# Designing a minibinder against GrlR

The target was the T3SS negative regulator GrlR from Alphaproteobacteria.

Target sequence: MTIRNGLYHITVEMLDGVKGGNQGVMVVRDGTLRGGDSFFYAYGTYTCANGKWKGEVTNQEHSPTFGARPIWERKVVTIGFTGTYTDEGAETDGISLAGKQSIRFKSKLRLLVPD

Starting minibinder: MSEDIEELLKELEEKAKEVAKFEEENDDDEEILEIFDSWHEIAVELVKEMRKQGYSYEEIREILREIREKAKKESVFFAAFIKTLIDNLEDIGD

Modelled complex:
Amino acid sequence: MTIRNGLYHITVEMLDGVKGGNQGVMVVRDGTLRGGDSFFYAYGTYTCANGKWKGEVTNQEHSPTFGARPIWERKVVTIGFTGTYTDEGAETDGISLAGKQSIRFKSKLRLLVPD
Amino acid sequence: MSEDIEELLKELEEKAKEVAKFEEENDDDEEILEIFDSWHEIAVELVKEMRKQGYSYEEIREILREIREKAKKESVFFAAFIKTLIDNLEDIGD
């Protein structure tokens, strides 16, 4: 069973001690990922099998954030991830080089519109 | 290529194998962040040493791209780190 193609809601939490996270949408389709939120767009690839998936997502700014976010001083950040999925959604556990330190990211995806 | 650069590249490969092991075996180990931070420090040192020895940023990117292509087979975390390094190389090398 592979992850279902479709449009997902995504929440992303950075585990850096700062409260809050980002929410957006992500299209999952045939080994590719495309999505975004108010300030960033994201694109990447994944592989999946037996309820587990892994891949990478590159994030770039599409709109001004009114100053640098302290963690994302880099213009382009790629997050590697592993995780699990079901018929209804998915989870990821990711790591990214954000500035001088690596930071763990967690995300939850909820299927909104199946293909 | 100098002995110093070769030694740093070897260390990066050893760290990549450590990351691949954690990626495959266990997802709750805080130790993985320490491995990545150590890897990042070595990568910064490598880039600065290559710049000191006269490598252009384009030459360094080509070397890193080759490392990334091999790494993709073993670790999504490591491959993603290399891509971030490539995409921000001038900021890291300074």
């Amino acid at each position: 069973m592979t992850i279902r193609n479709g449009l997902y809601h995504i929440t992303v939490e950075m585990l850096d001690g700062v409260k809050g996270g980002n929410q957006g949408v992500m299209v999952v389709r045939d080994g590719t990922l495309r999505g975004g939120d108010s300030f960033f767009y994201a694109y990447g690839t994944y592989t999946c099998a037996n309820g587990k998936w892994k891949g990478e997502v590159t994030n770039q700014e599409h709109s001004p954030t009114f100053g640098a976010r302290p963690i994302w001083e880099r213009k382009v950040v790629t997050i590697g991830f592993t995780g699990t999925y079901t018929d209804e959604g998915a989870e990821t556990d990711g790591i990214s080089l954000a500035g001088k330190q690596s930071i763990r990211f967690k995300s939850k995806l909820r299927l909104l519109v199946p293909d | 290529m100098s002995e110093d650069i070769e030694e740093l590249l070897k260390e990066l490969e050893e760290k990549a194998k450590e990351v691949a092991k954690f990626e495959e075996e266990n997802d709750d180990d805080e130790e993985i962040l320490e491995i990545f931070d150590s890897w990042h420090e070595i990568a910064v040192e490598l880039v600065k040493e290559m710049r000191k020895q006269g490598y252009s940023y384009e030459e360094i990117r080509e070397i890193l791209r080759e490392i990334r292509e091999k790494a993709k087979k073993e670790s999504v975390f490591f491959a993603a780190f290399i891509k971030t390094l490539i995409d921000n190389l001038e900021d890291i090398g300074d």

All structures, and the effect of every edit, came from computational prediction rather than measurement.

## Helices 2 and 4 against the target's strands

The first variant combined D29I, T84N and I92F, and it ranked higher than the start. On binder helix 2, Asp29 had made no lasting contact, whereas Ile29 lay against target Asp93, Gly94 and Ile95. On helix 4, Asn84 kept threonine's hydrogen bond to the backbone of target Thr78 and added one to Ser96, while Phe92 exchanged target Arg74 for Leu97. Salt bridges also appeared from binder Glu23 to target Lys54 and from binder Glu30 to target Arg104. This comparison could not apportion credit, and all three edits entered the working design.

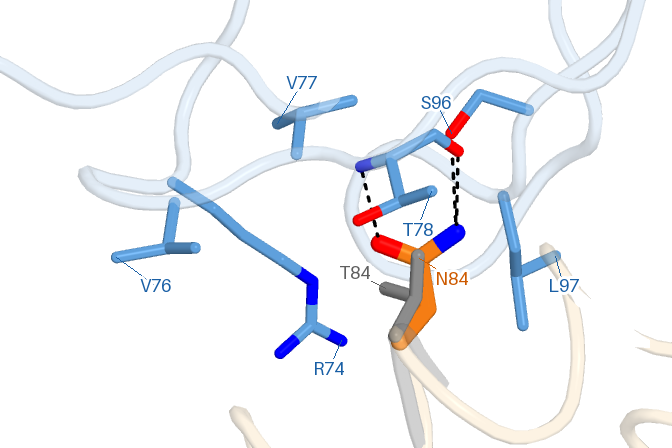
The T84N edit near target Thr78, Ser96 and Leu97, with the old side chain gray, the new one orange and target residues blue. Each close-up shows one of several predicted models, with close polar atoms joined by dashes; the discussion ignores those that don't recur across predictions.

Reversing one of them, I29D, was predicted to be harmful. Aspartate made a backbone hydrogen bond with target Arg104 but gave up the packing along Asp93 to Ile95, and the salt bridges from binder Glu23 and Glu30 disappeared. Isoleucine therefore contributed in its own right, probably by covering nonpolar surface without putting another negative charge near target Asp93. Ile29 stayed.

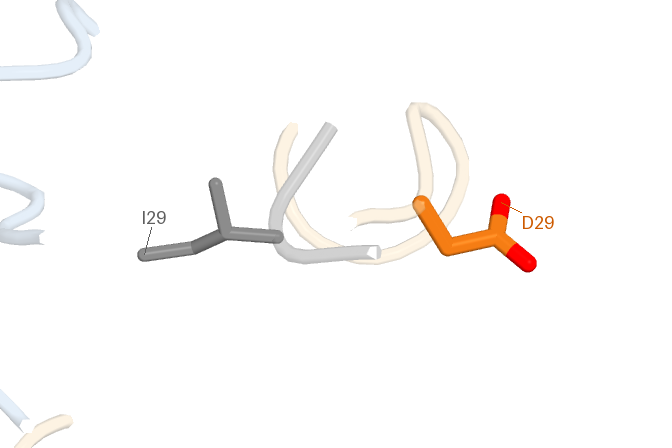
The I29D edit, with the earlier binder superimposed on the new pose and no target residue near enough to show.

With A80R, on helix 4, the modelled interface deteriorated sharply. Binder Ala80 had rested against target Thr78, and with arginine no reliable placement of the binder emerged. A long, charged side chain probably could not fit where the helix approached the strands so closely.

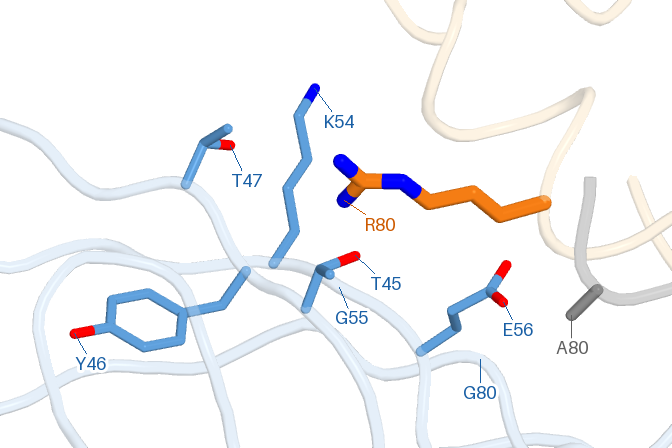
The A80R edit, with target Lys54, Gly55, Glu56 and Gly80.

One turn along, K83T also ranked much lower. Binder Lys83 had reached target Thr58 and Thr78, whereas threonine reached only Thr78. That modest loss hardly explained so large a drop, although threonine's branched side chain is also less suited to a helix.

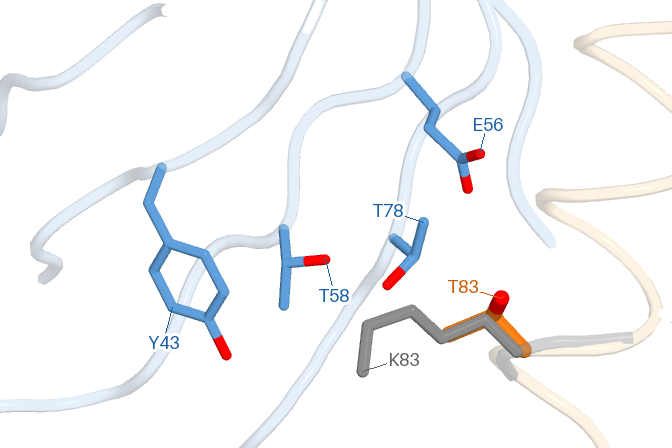
The K83T edit near target Thr58 and Thr78.

The combination of E30P, A79H and A80L came out behind in the prediction. Binder His79 formed a hydrogen bond to target Glu56, which alanine had only brushed, and Leu80 extended its packing from target Thr78 to Ile95 and Leu97. However, Pro30 lost the salt bridge to target Arg104, and binder Ile29 and Ile32 came away from target Ile95. Proline may have disturbed the start of helix 2, or leucine may have displaced its neighbours; the variant could not distinguish these possibilities.

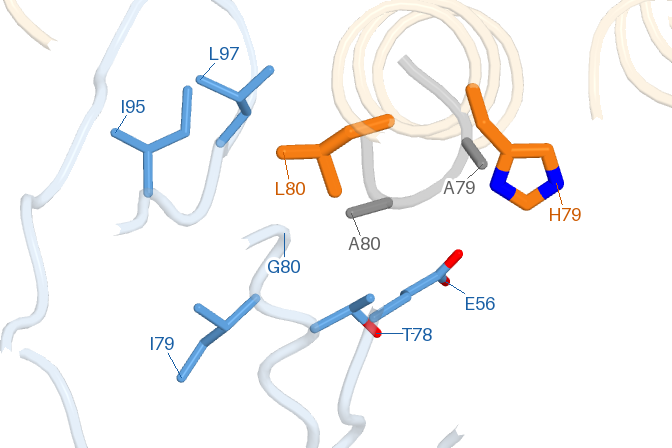
The A80L and A79H edits, with target Glu56, Thr78, Ile95 and Leu97.

Together, H40E, V76S and A80I were predicted to be severely damaging, leaving no trustworthy pose. In the working design, His40 had met target Leu97 and Lys100, Val76 had covered target Lys54 and Gly55, and Ala80 had touched target Thr78. Added charge, lost hydrophobic surface or crowding could each have been responsible.

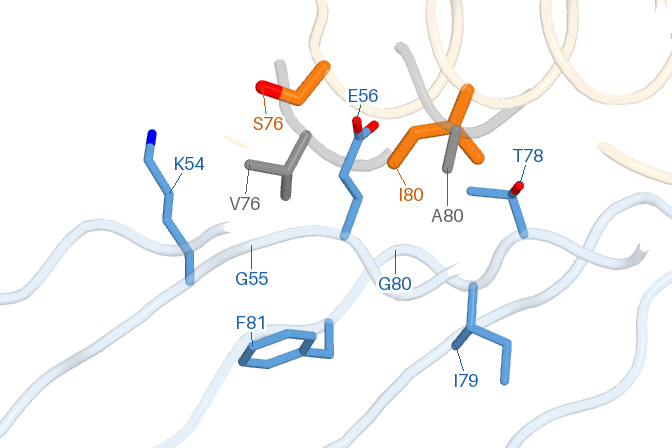
The A80I and V76S edits near target Lys54, Gly55 and Thr78.

## Around target Glu56, Thr78 and Gly80

R68W, on binder helix 3, ranked lower. Arginine had formed a salt bridge with target Glu56, which tryptophan merely grazed, and binder Lys83 lost touch with target Thr58. An acidic partner apparently favored a flexible positive side chain over a large neutral ring.

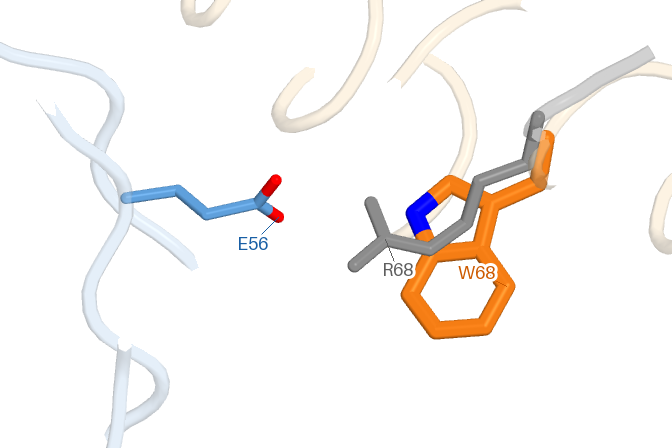
The R68W edit beside target Glu56.

N84G was predicted to be tolerated, ranking about level with the working design. Glycine lost asparagine's hydrogen bonds to target Thr78 and Ser96 and made only glancing contact with Leu97. Meanwhile, binder Asn88 gained packing and a backbone hydrogen bond at target Gly99, which may have compensated. Asn84 was retained, though its bonds appeared dispensable.

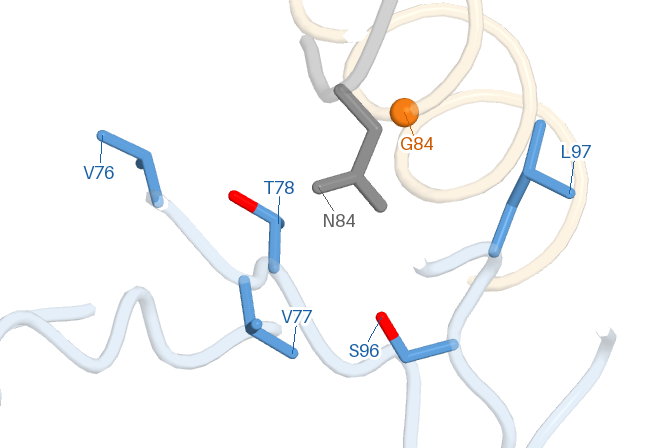
The N84G edit near target Thr78, Ser96 and Leu97.

F77V came out far behind in the prediction. The ring of binder Phe77 had spread across target Gly80, Phe81, Thr82, Gly94 and Ile95, while valine reached only Gly80 and Phe81. Binder Ile29 and Ile32 also lost packing, and the Glu23 salt bridge broke. Glycines leave a strand's surface open to a broad, flat side chain, and valine was probably too small to fill that space.

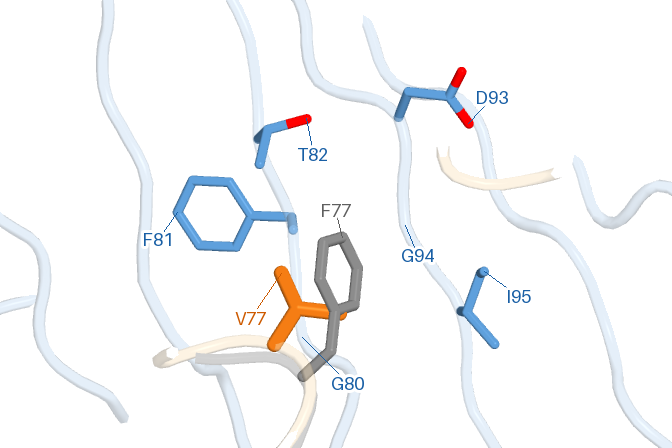
The F77V edit, with target Gly80, Phe81, Thr82, Gly94 and Ile95.

Back at binder position 84, N84M was predicted to be harmful. Methionine traded the hydrogen bonds for broader packing on target Thr78, Ile79 and Ile95 to Leu97, but binder Ile32, Ala80 and Phe81 each lost a contact. Binder Lys48 also moved near the like-charged target Lys100. Since glycine had been tolerated, bulk that displaced neighbours was a likelier cause than the missing bonds.

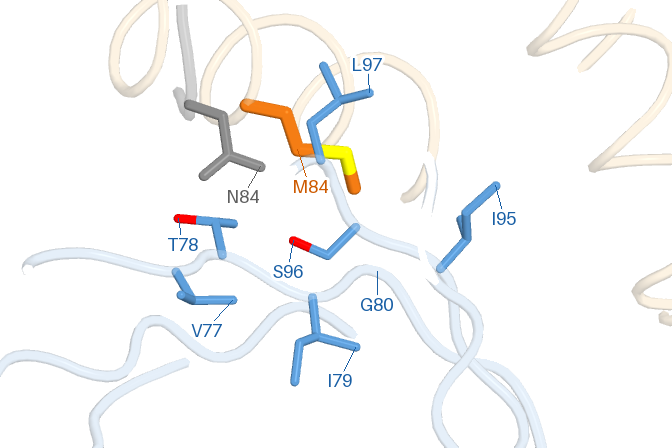
The N84M edit near target Thr78, Ile79, Ile95 and Leu97.

## The surface from target Asp93 to Arg104

E23Y, on binder helix 1, ranked far lower. Glutamate had paired with target Lys54; tyrosine instead hydrogen-bonded to target Asp93 and Gly94 and lay against Ile95. Binder Asn84 also lost its bond to target Ser96. The new contacts apparently did not make up for the lost charge pair and the accompanying rearrangement.

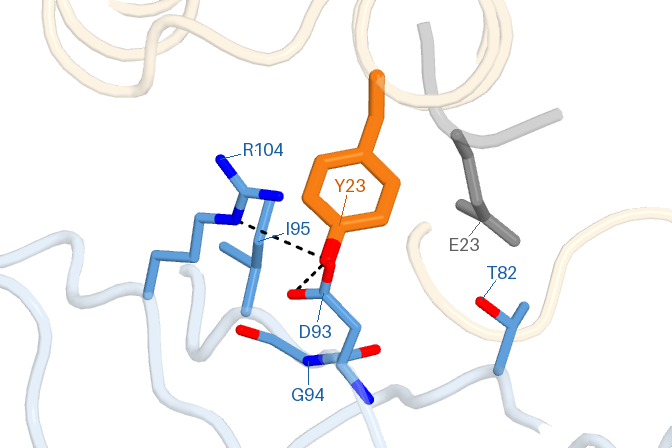
The E23Y edit, with the earlier binder superimposed on the new pose, near target Asp93, Gly94 and Ile95.

With H40V, on helix 2, the modelled interface improved. Valine touched the same target residues as histidine, Leu97 and Lys100, but binder Phe36 and Asn84 now also packed against Leu97, and binder Asp91 gained a backbone hydrogen bond with Lys100. A smaller, nonpolar side chain probably let the helices settle around the leucine. The contact between binder Lys83 and target Thr58 vanished, suggesting it was not essential. Val40 joined the working design.

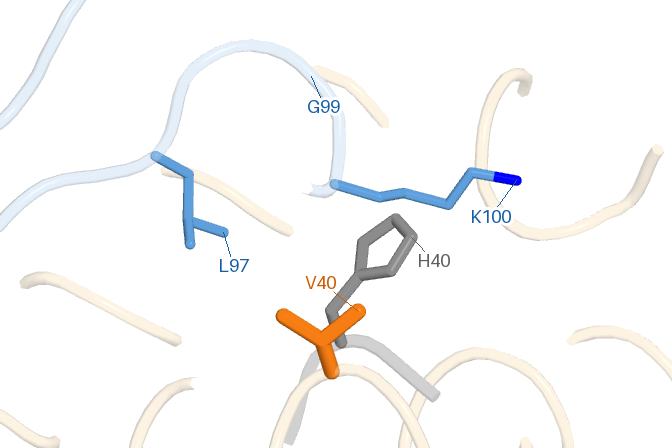
The H40V edit beside target Leu97, Gly99 and Lys100.

On the same helix, I32R ranked below this updated working design. Arginine gained a hydrogen bond to target Thr82 but abandoned isoleucine's packing on Ile95, and binder Phe36 lost contact with target Ser96. A polar bond seemed a poor substitute for covering a hydrophobic side chain.

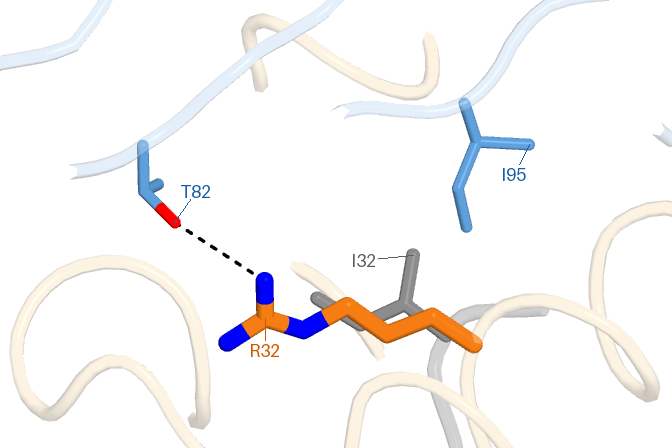
The I32R edit near target Thr82 and Ile95.

The modelled interface deteriorated greatly when E30M, D91E and F92S were combined. Binder Met30 could not keep the salt bridge to target Arg104. At the end of helix 4, Glu91 preserved aspartate's charge but neither its salt bridge to target Arg74 nor its backbone bond with Lys100. Binder Ser92 lost the packing that phenylalanine by then made on that lysine. With contacts lost at both ends of the interface, no single edit could be blamed.

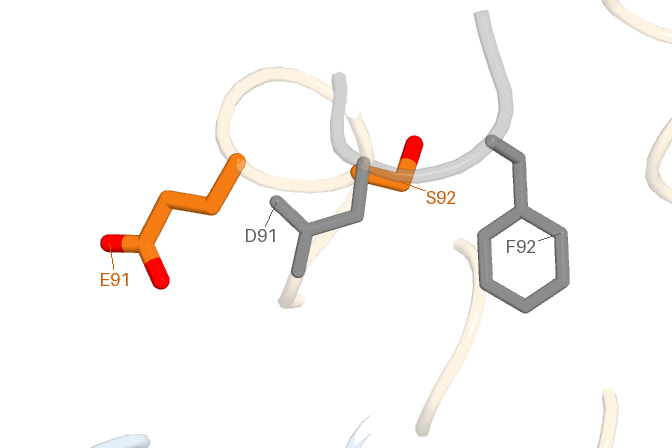
The D91E and F92S edits, with the earlier binder superimposed on the new pose and no target residue within drawing range.

F81R, on binder helix 4, was predicted to be damaging. Arginine kept phenylalanine's contact with target Leu97 and added a hydrogen bond to Ser102. However, binder Asp37 lost its own bond to that serine, and binder Phe36 withdrew from target Ser96 and Leu97. The charged group probably disrupted the nonpolar cluster while competing for an existing partner.

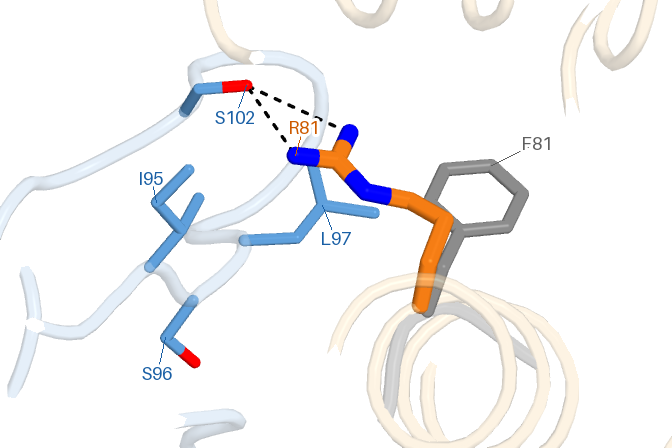
The F81R edit near target Leu97 and Ser102.

A variant carrying N26H, F36Y and F81H ranked much lower. In the binder's loop, His26 lost asparagine's faint contacts with target Lys52 and Thr82. Binder Tyr36 held target Ile95 but lost Ser96 and Leu97, while His81 spread from Leu97 across that stretch and hydrogen-bonded to Ser102. The Glu23 salt bridge also broke. Making both binder rings more polar may have been costly here, though none of these edits was tested alone.

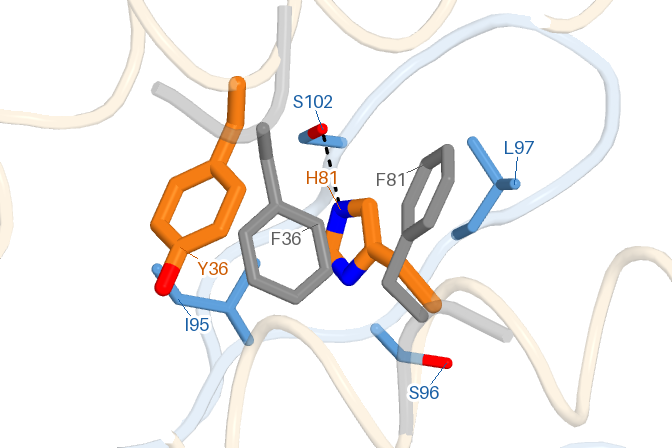
The F36Y and F81H edits, with target Ile95, Ser96, Leu97 and Ser102.

## The target loops at Arg74 and Gly99

N88Y came out well behind in the prediction. Binder Asn88 had only skimmed target Arg74, and tyrosine added little beyond a light touch on Gly99. Farther away, binder Phe36 lost target Ser96 and Leu97, and binder Asp37 lost its bond to target Ser102. The local contacts did not explain the drop, but the bulky ring may have shifted the binder's seating.

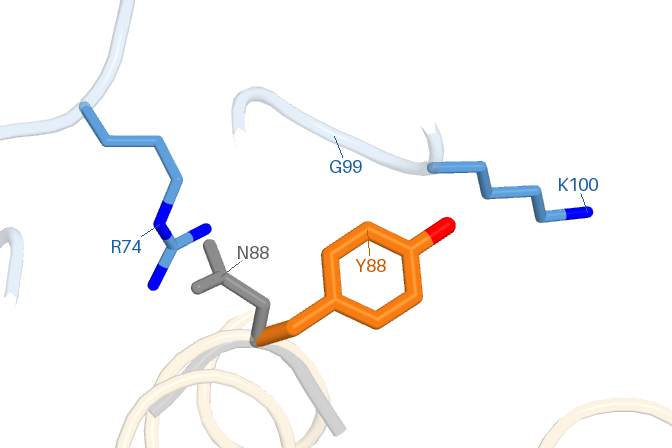
The N88Y edit near target Arg74, Gly99 and Lys100.

## The complete interface

The best design carried D29I, H40V, T84N and I92F. It ranked far higher than the start, and its interface was predicted with confidence.

Final minibinder: MSEDIEELLKELEEKAKEVAKFEEENDDIEEILEIFDSWVEIAVELVKEMRKQGYSYEEIREILREIREKAKKESVFFAAFIKNLIDNLEDFGD

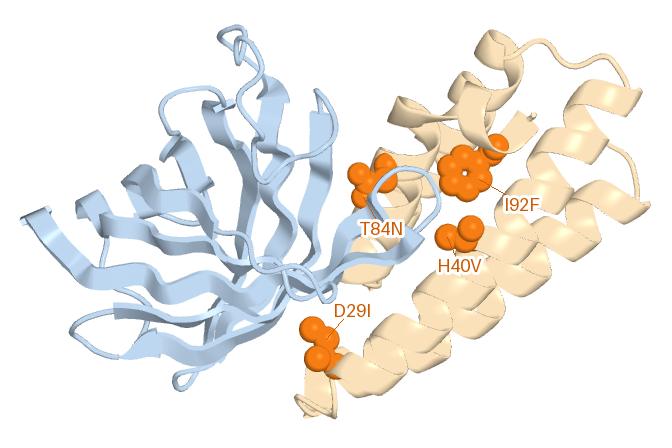
The final complex, with the target pale blue, the binder pale orange and the side chains that differ from the start shown as orange spheres.

The predictions favored a nonpolar centre over the target's strands. Binder Phe77 supplied a broad ring over target Gly80 and Gly94, Ile29 and Ile32 covered target Ile95, and Phe36, Phe81 and the compact Val40 surrounded target Leu97. Shrinking the ring at binder position 77, or introducing charge at 29, 32 or 81, was disfavored.

Where helix 4 ran close to the target, the predictions favored restraint: alanine at binder position 80, asparagine or glycine at 84, and asparagine rather than tyrosine at 88. Lysine was strongly preferred to threonine at 83, for reasons the contacts left unclear.

Around the rim, they favored complementary charges, with binder Glu23 facing target Lys54 and binder Arg68 facing target Glu56. Binder Glu30 and Asp91 likewise paired with target Arg104 and Arg74, although neither was edited alone. Above all, the predictions argued against bulky or polar replacements that made new contacts of their own while pulling their neighbours off target Ile95 and Leu97.